A leucine on one helix of the target, a VapC family toxin from a Mobiluncus type II toxin-antitoxin system, offered a hydrophobic foothold between charged neighbours. The binder was a nanobody of 122 residues. Every structure and outcome described here was computed, and none was measured in an assay.

Target sequence: MIVDTSVLIAIMAREPGYREYLEKILRSDDTKISAGTAVEFELVARKYGNPPQVLHALGIEITPVDQTHLHWARYAIKNFARGSGSPAELNFGDCFSYAASRALNEPLLFKGTDFSATDVIAA

Starting binder: QVQLQESGGGLVQPGGSLRLSCAASGFTSNVRIESWVRQAPGEGREWVSAITIKLGFIYYADSVKGRFTIARDNVKNTLYLLMDSLKSDDTAVYYCARLIYDLSTGRYRFIWGQGTQVTVSS

Here is the predicted structure of the unmutated complex.
Amino acid sequence: MIVDTSVLIAIMAREPGYREYLEKILRSDDTKISAGTAVEFELVARKYGNPPQVLHALGIEITPVDQTHLHWARYAIKNFARGSGSPAELNFGDCFSYAASRALNEPLLFKGTDFSATDVIAA
Amino acid sequence: QVQLQESGGGLVQPGGSLRLSCAASGFTSNVRIESWVRQAPGEGREWVSAITIKLGFIYYADSVKGRFTIARDNVKNTLYLLMDSLKSDDTAVYYCARLIYDLSTGRYRFIWGQGTQVTVSS
């Protein structure tokens, strides 16, 4: 299972519904995050505590941004990013989470409908 | 090989209290998460509480928040679940589980206990 920044922020901020995301992560021994998504998470979540320690504590593995990942990030830019004409309107950070899900062929855990207009399988 | 054994279950009246214990045999310096999980007859498993070892981040399910307390004793290598104000809906088999980092595979995996029965009945 791949996790997006939106889920980790919801957990750290204790947003309504965060316990369902937390339970899904706590039940998994195969939770991963793109290295690009991890940078975004650590940047935006530092006001909520210690983001790198959260990844370790939840047993979340970092996956590399390699050539296969880049292929899918480019695919996302063309088809789903802001300015593509798609209602998905993925931002820079979303493209890393999308790409990890497609490159590894794994479901993506995300908040609300952030990726629902893409072809990722929701976790 | 690590093994987990739960104890402290039993029959209690509604409003009663129990303390569950989970003893680990063998060693485990690679534990990331310790959890209490329950399963009622004919239902799926529910994560009722968890604690992260290094961060001290604590999870409680909405169904048990304010009534249950997770705790650990590092000297005894024992996990506890203190259950107060028990309801009939709390009737289940309770398991302890540990998420470990397995050095031999470089992967995370769960270790599960045998379970202990909790029955809340008038």
């Amino acid at each position: 299972m791949i996790v997006d920044t939106s889920v980790l922020i919801a957990i750290m901020a204790r947003e309504p519904g965060y316990r369902e995301y937390l339970e899904k992560i706590l039940r998994s021994d195969d939770t991963k995050i793109s290295a690009g998504t991890a940078v975004e998470f650590e940047l935006v979540a530092r006001k909520y505590g210690n983001p790198p320690q959260v990844l370790h504590a939840l047993g979340i593995e970092i996956t590399p941004v390699d050539q296969t990942h880049l292929h899918w990030a480019r695919y996302a830019i063309k088809n789903f990013a802001r300015g593509s004409g798609s209602p998905a309107e993925l931002n820079f950070g979303d493209c890393f989470s999308y790409a990890a899900s497609r490159a590894l062929n794994e479901p993506l855990l995300f908040k609300g409908t952030d990726f629902s207009a893409t072809d990722v399988i929701a976790a | 090989q690590v093994q987990l054994q739960e104890s402290g279950g039993g029959l209690v009246q509604p409003g009663g209290s129990l303390r569950l214990s989970c003893a680990a045999s063998g060693f485990t310096s690679n534990v990331r998460i310790e959890s209490w999980v329950r399963q009622a007859p004919g239902e799926g498993r529910e994560w009722v509480s968890a604690i992260t070892i290094k961060l001290g981040f604590i999870y409680y399910a909405d169904s048990v928040k304010g009534r249950f307390t997770i705790a650990r004793d590092n000297v005894k290598n024992t996990l506890y679940l203190l259950m107060d104000s028990l309801k009939s809906d709390d009737t289940a088999v309770y398991y302890c589980a540990r998420l470990i980092y397995d050095l031999s595979t470089g992967r995370y995996r769960f270790i599960w206990g045998q379970g202990t029965q909790v029955t809340v009945s008038s």

That leucine, L26, lay against binder residues I33, A50 and Y59. The binder's CDR2 loop also reached target L22 and a second helix carrying V54 and A57, while CDR3 covered the target's acidic D29, D30 and E61. The starting design served as the first running best.

## Variant 1: R32→K

R32→K left predicted binding to the target essentially unchanged. The CDR1 arginine had only grazed target H56 and A57, whereas lysine rested against H56 and formed a hydrogen bond to it. The exchange kept a long, positive side chain, and the added bond brought no evident benefit. The mutation was not carried forward.

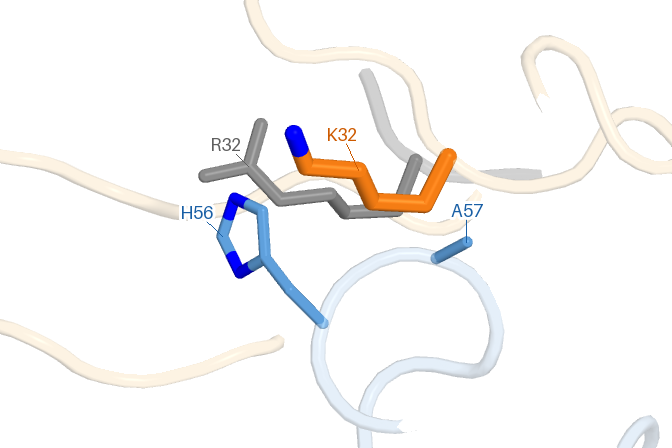
R32→K beside target H56 and A57, with the old side chain in gray, the new one in orange and target residues in blue. Throughout, dashed lines are the polar contacts of just the one model drawn; the text goes by what most predictions agree on, which may be fewer bonds.

## Variant 2: Y59→K

With Y59→K, the binder was predicted to bind the target far less readily. The CDR2 tyrosine had stretched across target R19, L22 and L26, and the lysine variant could not be placed reliably. Losing a broad ring over two leucines was a likely cause, perhaps compounded by a positive charge near R19. Tyrosine stayed.

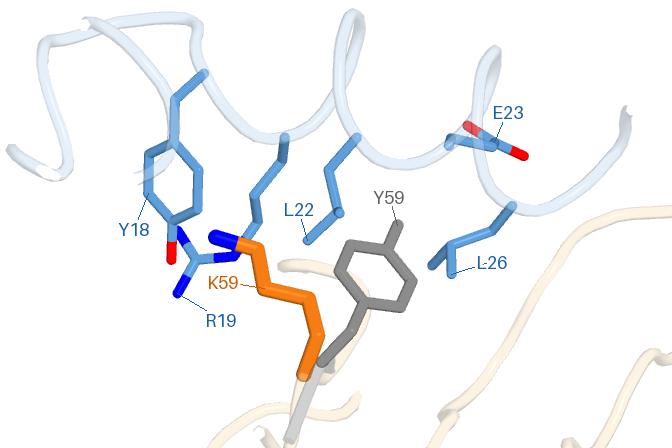
Y59→K laid onto the earlier pose, near target R19, L22 and L26.

## Variant 3: F110→S

F110→S in the binder was expected to lower affinity sharply. The CDR3 phenylalanine had covered target R27, S28 and D29, where a helix gives way to a loop, but serine only brushed D29. Its small polar side chain probably left bare the surface that the ring had buried, and it was not kept.

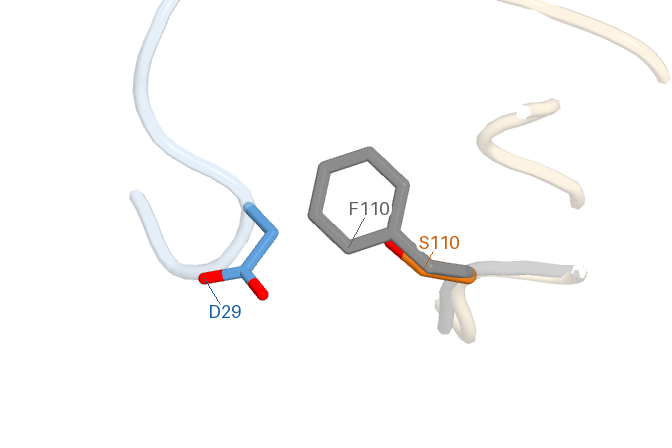
F110→S near target D29, with the old binder laid onto the new pose.

## Variant 4: L99→H

L99→H yielded a looser binder in the prediction. Leucine in CDR3 had leaned on target D29, while histidine made only a glancing contact with S28. Although the neighbouring target residues were polar, an aliphatic side chain seemed to fit this space better than a flat, polar ring. Leucine was retained.

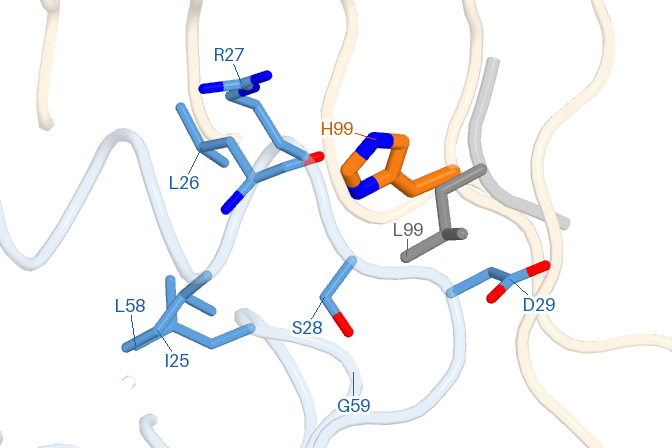
L99→H among target residues including S28, D29 and L58.

## Variant 5: L99→Y

The L99→Y form was modelled as gripping the target much less tightly. No dependable pose emerged to show what replaced the leucine's contact with target D29. Tyrosine is larger than histidine and fared worse, which suggested limited room at this position. The running best was unchanged.

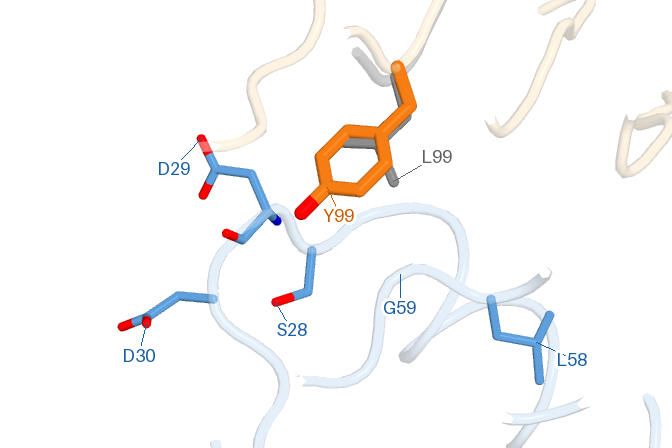
L99→Y laid onto the earlier pose, near target S28, D29 and D30.

## Variant 6: F57→N

The computed effect of F57→N on binding, judged against the running best, was a large reduction. The CDR2 phenylalanine had sat against target L22, and with asparagine the binder's placement became uncertain. A short amide was presumably a poor partner for this hydrophobic surface, and the mutation was dropped.

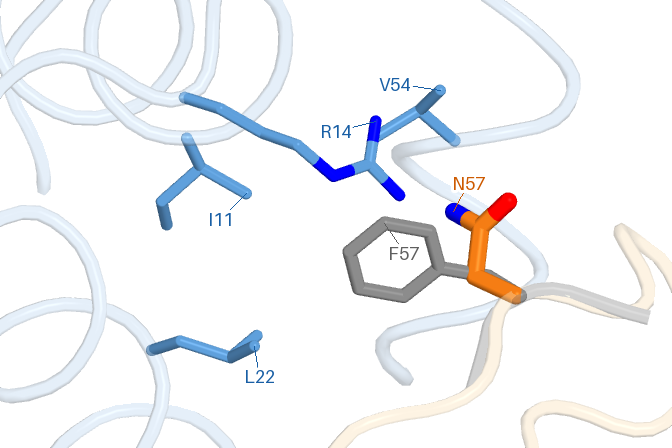
F57→N laid onto the earlier pose, near target I11, R14, L22 and V54.

## Variant 7: A50→V, L99→H, Y108→T

Together, A50→V, L99→H and Y108→T greatly weakened predicted binding. Binder A50 had touched target L26, binder L99 had met D29, and binder Y108 had spanned D29, G59 and E61. The variant had no trustworthy pose and was set aside. L99→H had been unfavorable alone, but any further cost could not be divided between the bulkier valine and the smaller threonine.

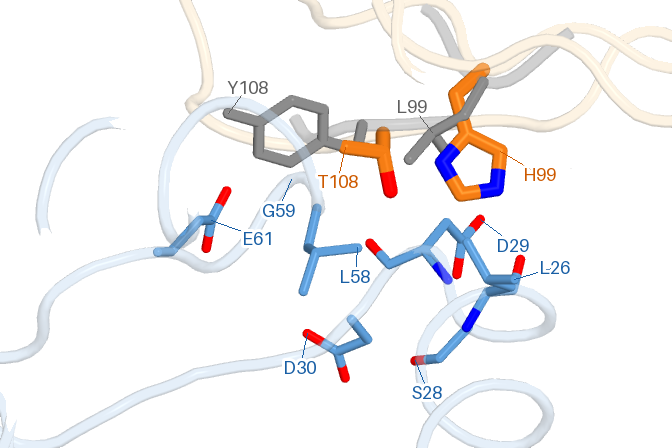
Y108→T and L99→H laid onto the earlier pose, near target D29, G59 and E61.

## Variant 8: K54→N, Y108→H, F110→D

Carrying K54→N, Y108→H and F110→D, the binder was predicted to bind far less readily. Its K54 had made no steady contact, while its two CDR3 rings had covered target R27 through D29, G59 and E61. The new contacts were uncertain. Replacing a ring with a negative charge near target D29 was a plausible liability, though it was not tested alone. None of the three was kept.

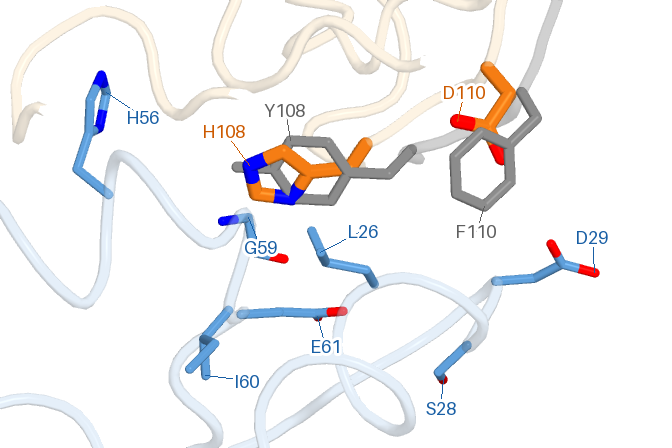
Y108→H and F110→D near target S28, D29, G59 and E61.

## Variant 9: A50→F, Y59→N, F110→Y

A50→F, Y59→N and F110→Y were expected to lower affinity severely. Binder A50 and Y59 had both met target L26, and binder F110 had lain along R27 through D29. Phenylalanine may have crowded L26 while asparagine uncovered the helix around it, but without a reliable pose this remained conjecture. The starting design was still the running best.

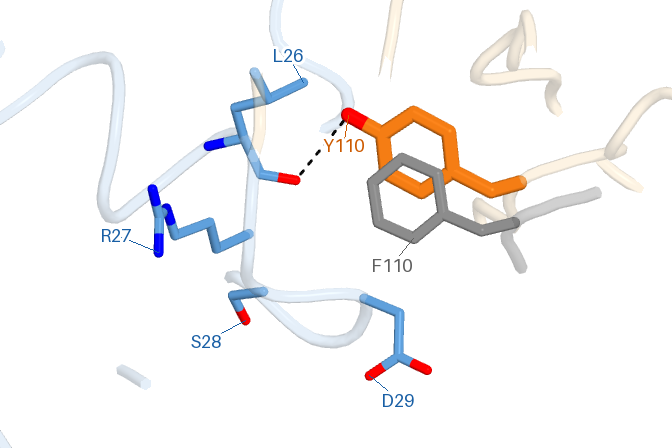
F110→Y beside target L26, R27, S28 and D29.

## Variant 10: L55→W

L55→W yielded a tighter binder in the prediction. The CDR2 leucine had contacted target Q53, V54 and A57. Tryptophan kept V54 and reached I11 and L58, so its larger ring probably buried more hydrophobic surface.

Elsewhere, binder R45 gained a backbone hydrogen bond to target R27, and binder W47 and F57 picked up target L26 and Y18, respectively. This variant became the running best.

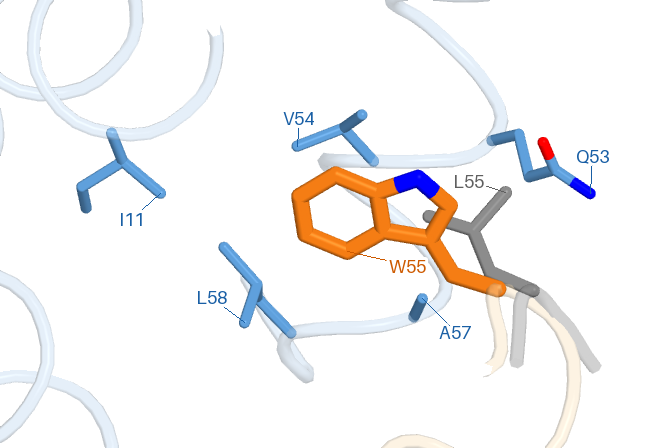
L55→W among target I11, Q53, V54, A57 and L58.

## Variant 11: R32→L, T52→I, W55→L

The form with R32→L, T52→I and W55→L was modelled as gripping the target more tightly. Binder T52 in CDR2 had scarcely reached target A57 and L58, whereas isoleucine settled against both, as well as L22 and L26. Binder L32 stayed against target H56 but gave up the arginine's hydrogen bonds. The restored L55 touched target V54 and A57, relinquishing I11 and L58. In CDR3, Y101 and Y108 both gained contact with target H56, the latter also through a hydrogen bond.

Replacing threonine's hydroxyl with hydrocarbon that bridged two helices was an attractive explanation, although no variant isolated it. All three mutations passed into the new running best.

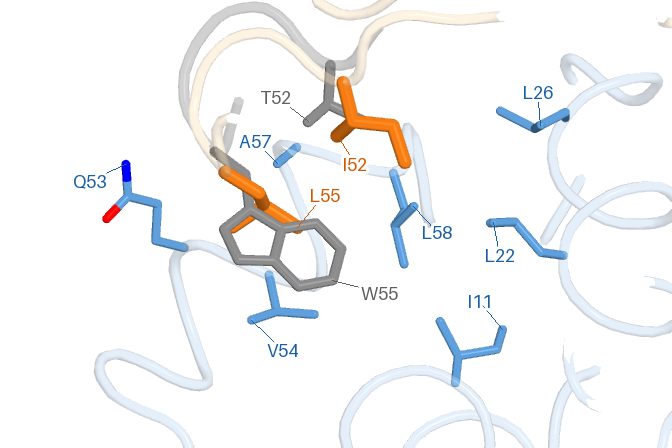
W55→L and T52→I near target L22, L26, V54, A57 and L58.

## Variant 12: K54→Q, Y108→H, F110→Y

The computed effect of K54→Q, Y108→H and F110→Y on binding was neutral. Glutamine only skimmed target Q53, where lysine had rested. Histidine lost the tyrosine's contacts with target H56 and E61 but hydrogen-bonded to the backbone of G59. Binder Y110 kept target D29 and exchanged R27 and S28 for a hydrogen bond to the backbone of L26, while binder Y101 left H56. New polar bonds may have offset the lost packing. The running best stayed as it was.

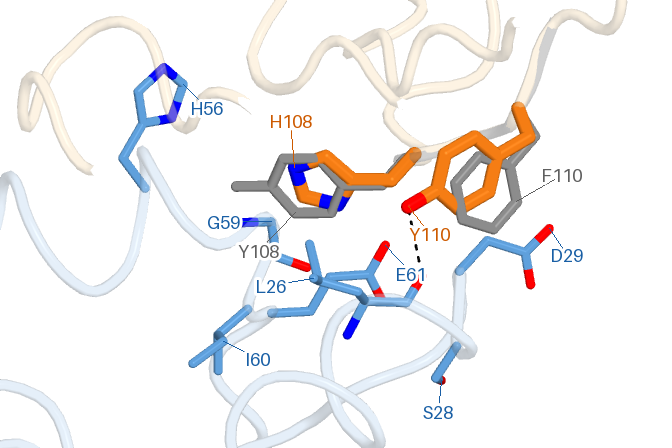
Y108→H and F110→Y near target L26, D29, H56 and G59.

## Variant 13: F57→W

F57→W strengthened predicted binding. Phenylalanine had by then lain against target R14, Y18 and L22. Tryptophan retained R14 and traded the other two for I11 and L58. Binder Y108 also gained target I60, while binder Y59 and K65 ceased to press against R19.

Read alongside the asparagine variant, this suggested that the position suited a large aromatic side chain. Tryptophan at binder position 55 had reached the same I11 and L58, pointing to a patch worth covering. W57 was carried forward.

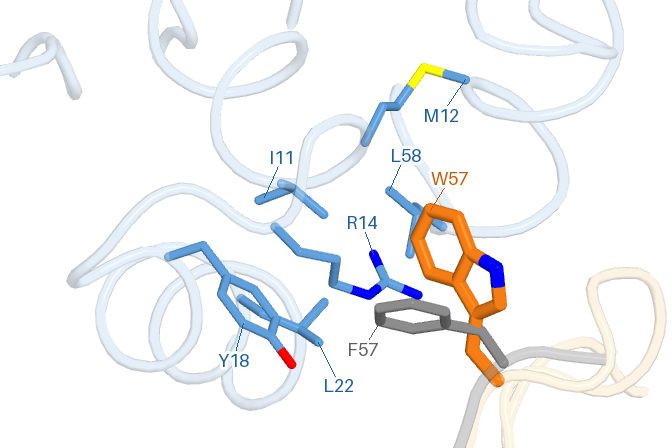
F57→W among target I11, R14, Y18, L22 and L58.

## Variant 14: Y59→Q, R107→Y, Y108→E

With Y59→Q, R107→Y and Y108→E, the binder was predicted to bind far less readily. Glutamine kept target L22 and L26, lost E23 and hydrogen-bonded to R19. Binder R107 had formed salt bridges with target D30 and E61, but tyrosine merely touched E61. Binder E108 retained only target G59, losing H56, I60 and E61. The framework's hydrogen bonds to target L26 and R27 also disappeared.

Removing a positive charge and adding a negative one beside an acidic patch probably hurt, though the individual costs were unresolved. The variant was discarded.

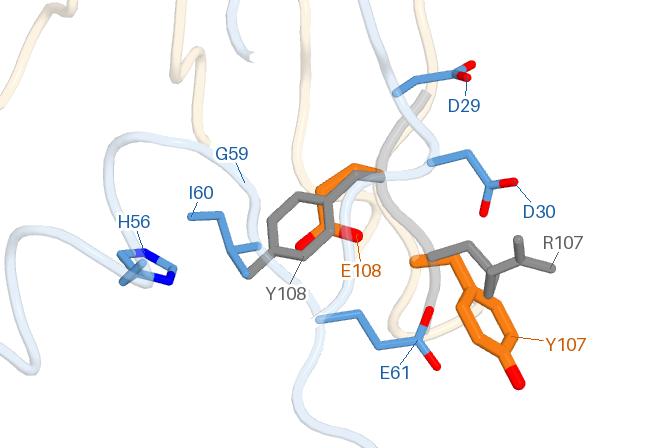
Y108→E and R107→Y near target D30, H56, G59 and E61.

## Variant 15: I52→W, Y108→L, R109→Y

I52→W, Y108→L and R109→Y were expected to lower affinity greatly. Binder I52 had nestled among target L26, A57 and L58, binder Y108 had covered H56 and G59 through E61, and binder R109 had hardly met D29. The new complex could not be modelled with confidence. Tryptophan may have been too large for the space between the helices, but either CDR3 mutation could have contributed. None was retained.

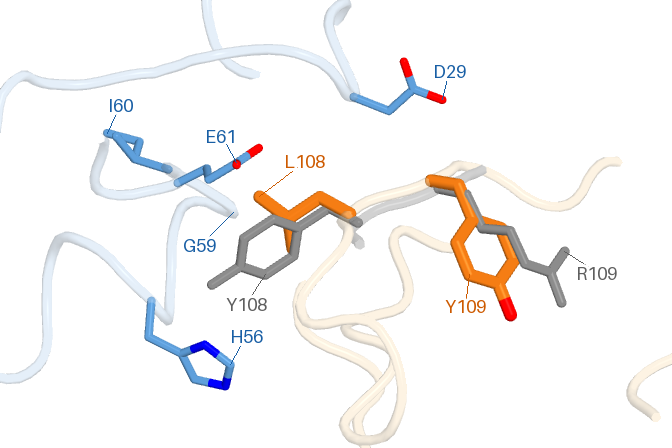
Y108→L and R109→Y laid onto the earlier pose, near target D29, H56 and E61.

## Variant 16: Y108→N

Y108→N yielded a binder predicted to be roughly equivalent to the running best. Tyrosine had hydrogen-bonded to target H56 and lain across H56, G59, I60 and E61, while asparagine simply bonded to the backbone of G59. Other contacts shifted: target H56 exchanged binder L32 for K54, and binder W57 moved from target L58 to V54. Despite its broad contact, the tyrosine appeared replaceable, perhaps because the backbone bond compensated. The mutation was not carried forward.

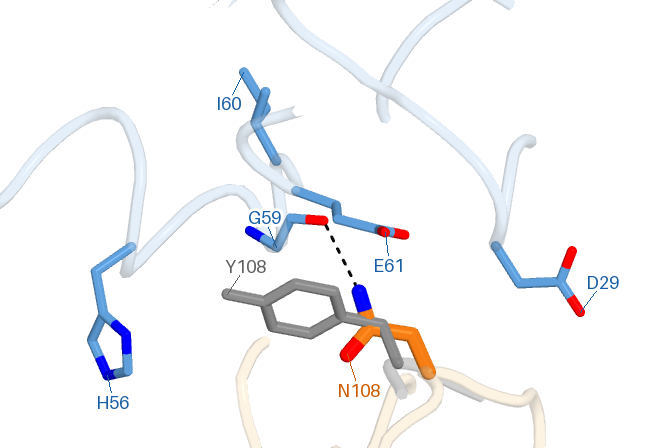
Y108→N beside target H56, G59, I60 and E61.

## The design and its site

The best design overall was variant 13, with far better predicted binding than the start. It differed from the starting sequence by R32→L, T52→I and F57→W.

Final binder: QVQLQESGGGLVQPGGSLRLSCAASGFTSNVLIESWVRQAPGEGREWVSAIIIKLGWIYYADSVKGRFTIARDNVKNTLYLLMDSLKSDDTAVYYCARLIYDLSTGRYRFIWGQGTQVTVSS

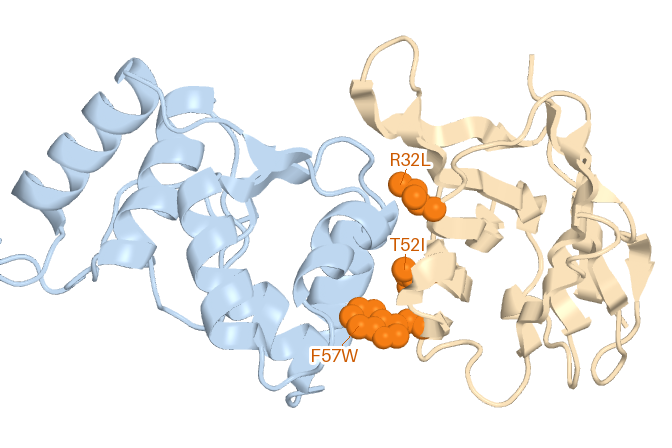
The whole final complex, with the target in pale blue, the binder in pale orange and the side chains that differ from the start as orange spheres.

The predictions favored hydrophobic coverage of target I11, L22, L26 and L58, mostly from CDR2. That meant a large aromatic at binder position 57, preferably tryptophan, and tyrosine at 59. Isoleucine at 52 fitted between the helices, though its benefit was seen only alongside other mutations. Binder I33, W47 and A50 completed the surroundings of target L26.

Along the target's acidic edge, the favored CDR3 had leucine at 99, an aromatic ring at 110, and R107 paired with target D30 and E61, although that arginine was never changed alone. Binder positions 32 and 108 were more forgiving, accepting lysine and asparagine, respectively.

The predictions argued against small polar residues at binder positions 57 and 110, lysine at 59, and histidine or tyrosine at 99. Less certainly, since the evidence came from combined mutations, they also disfavored bulky rings at 50 or 52 and acidic CDR3 side chains facing the target's own negative charges.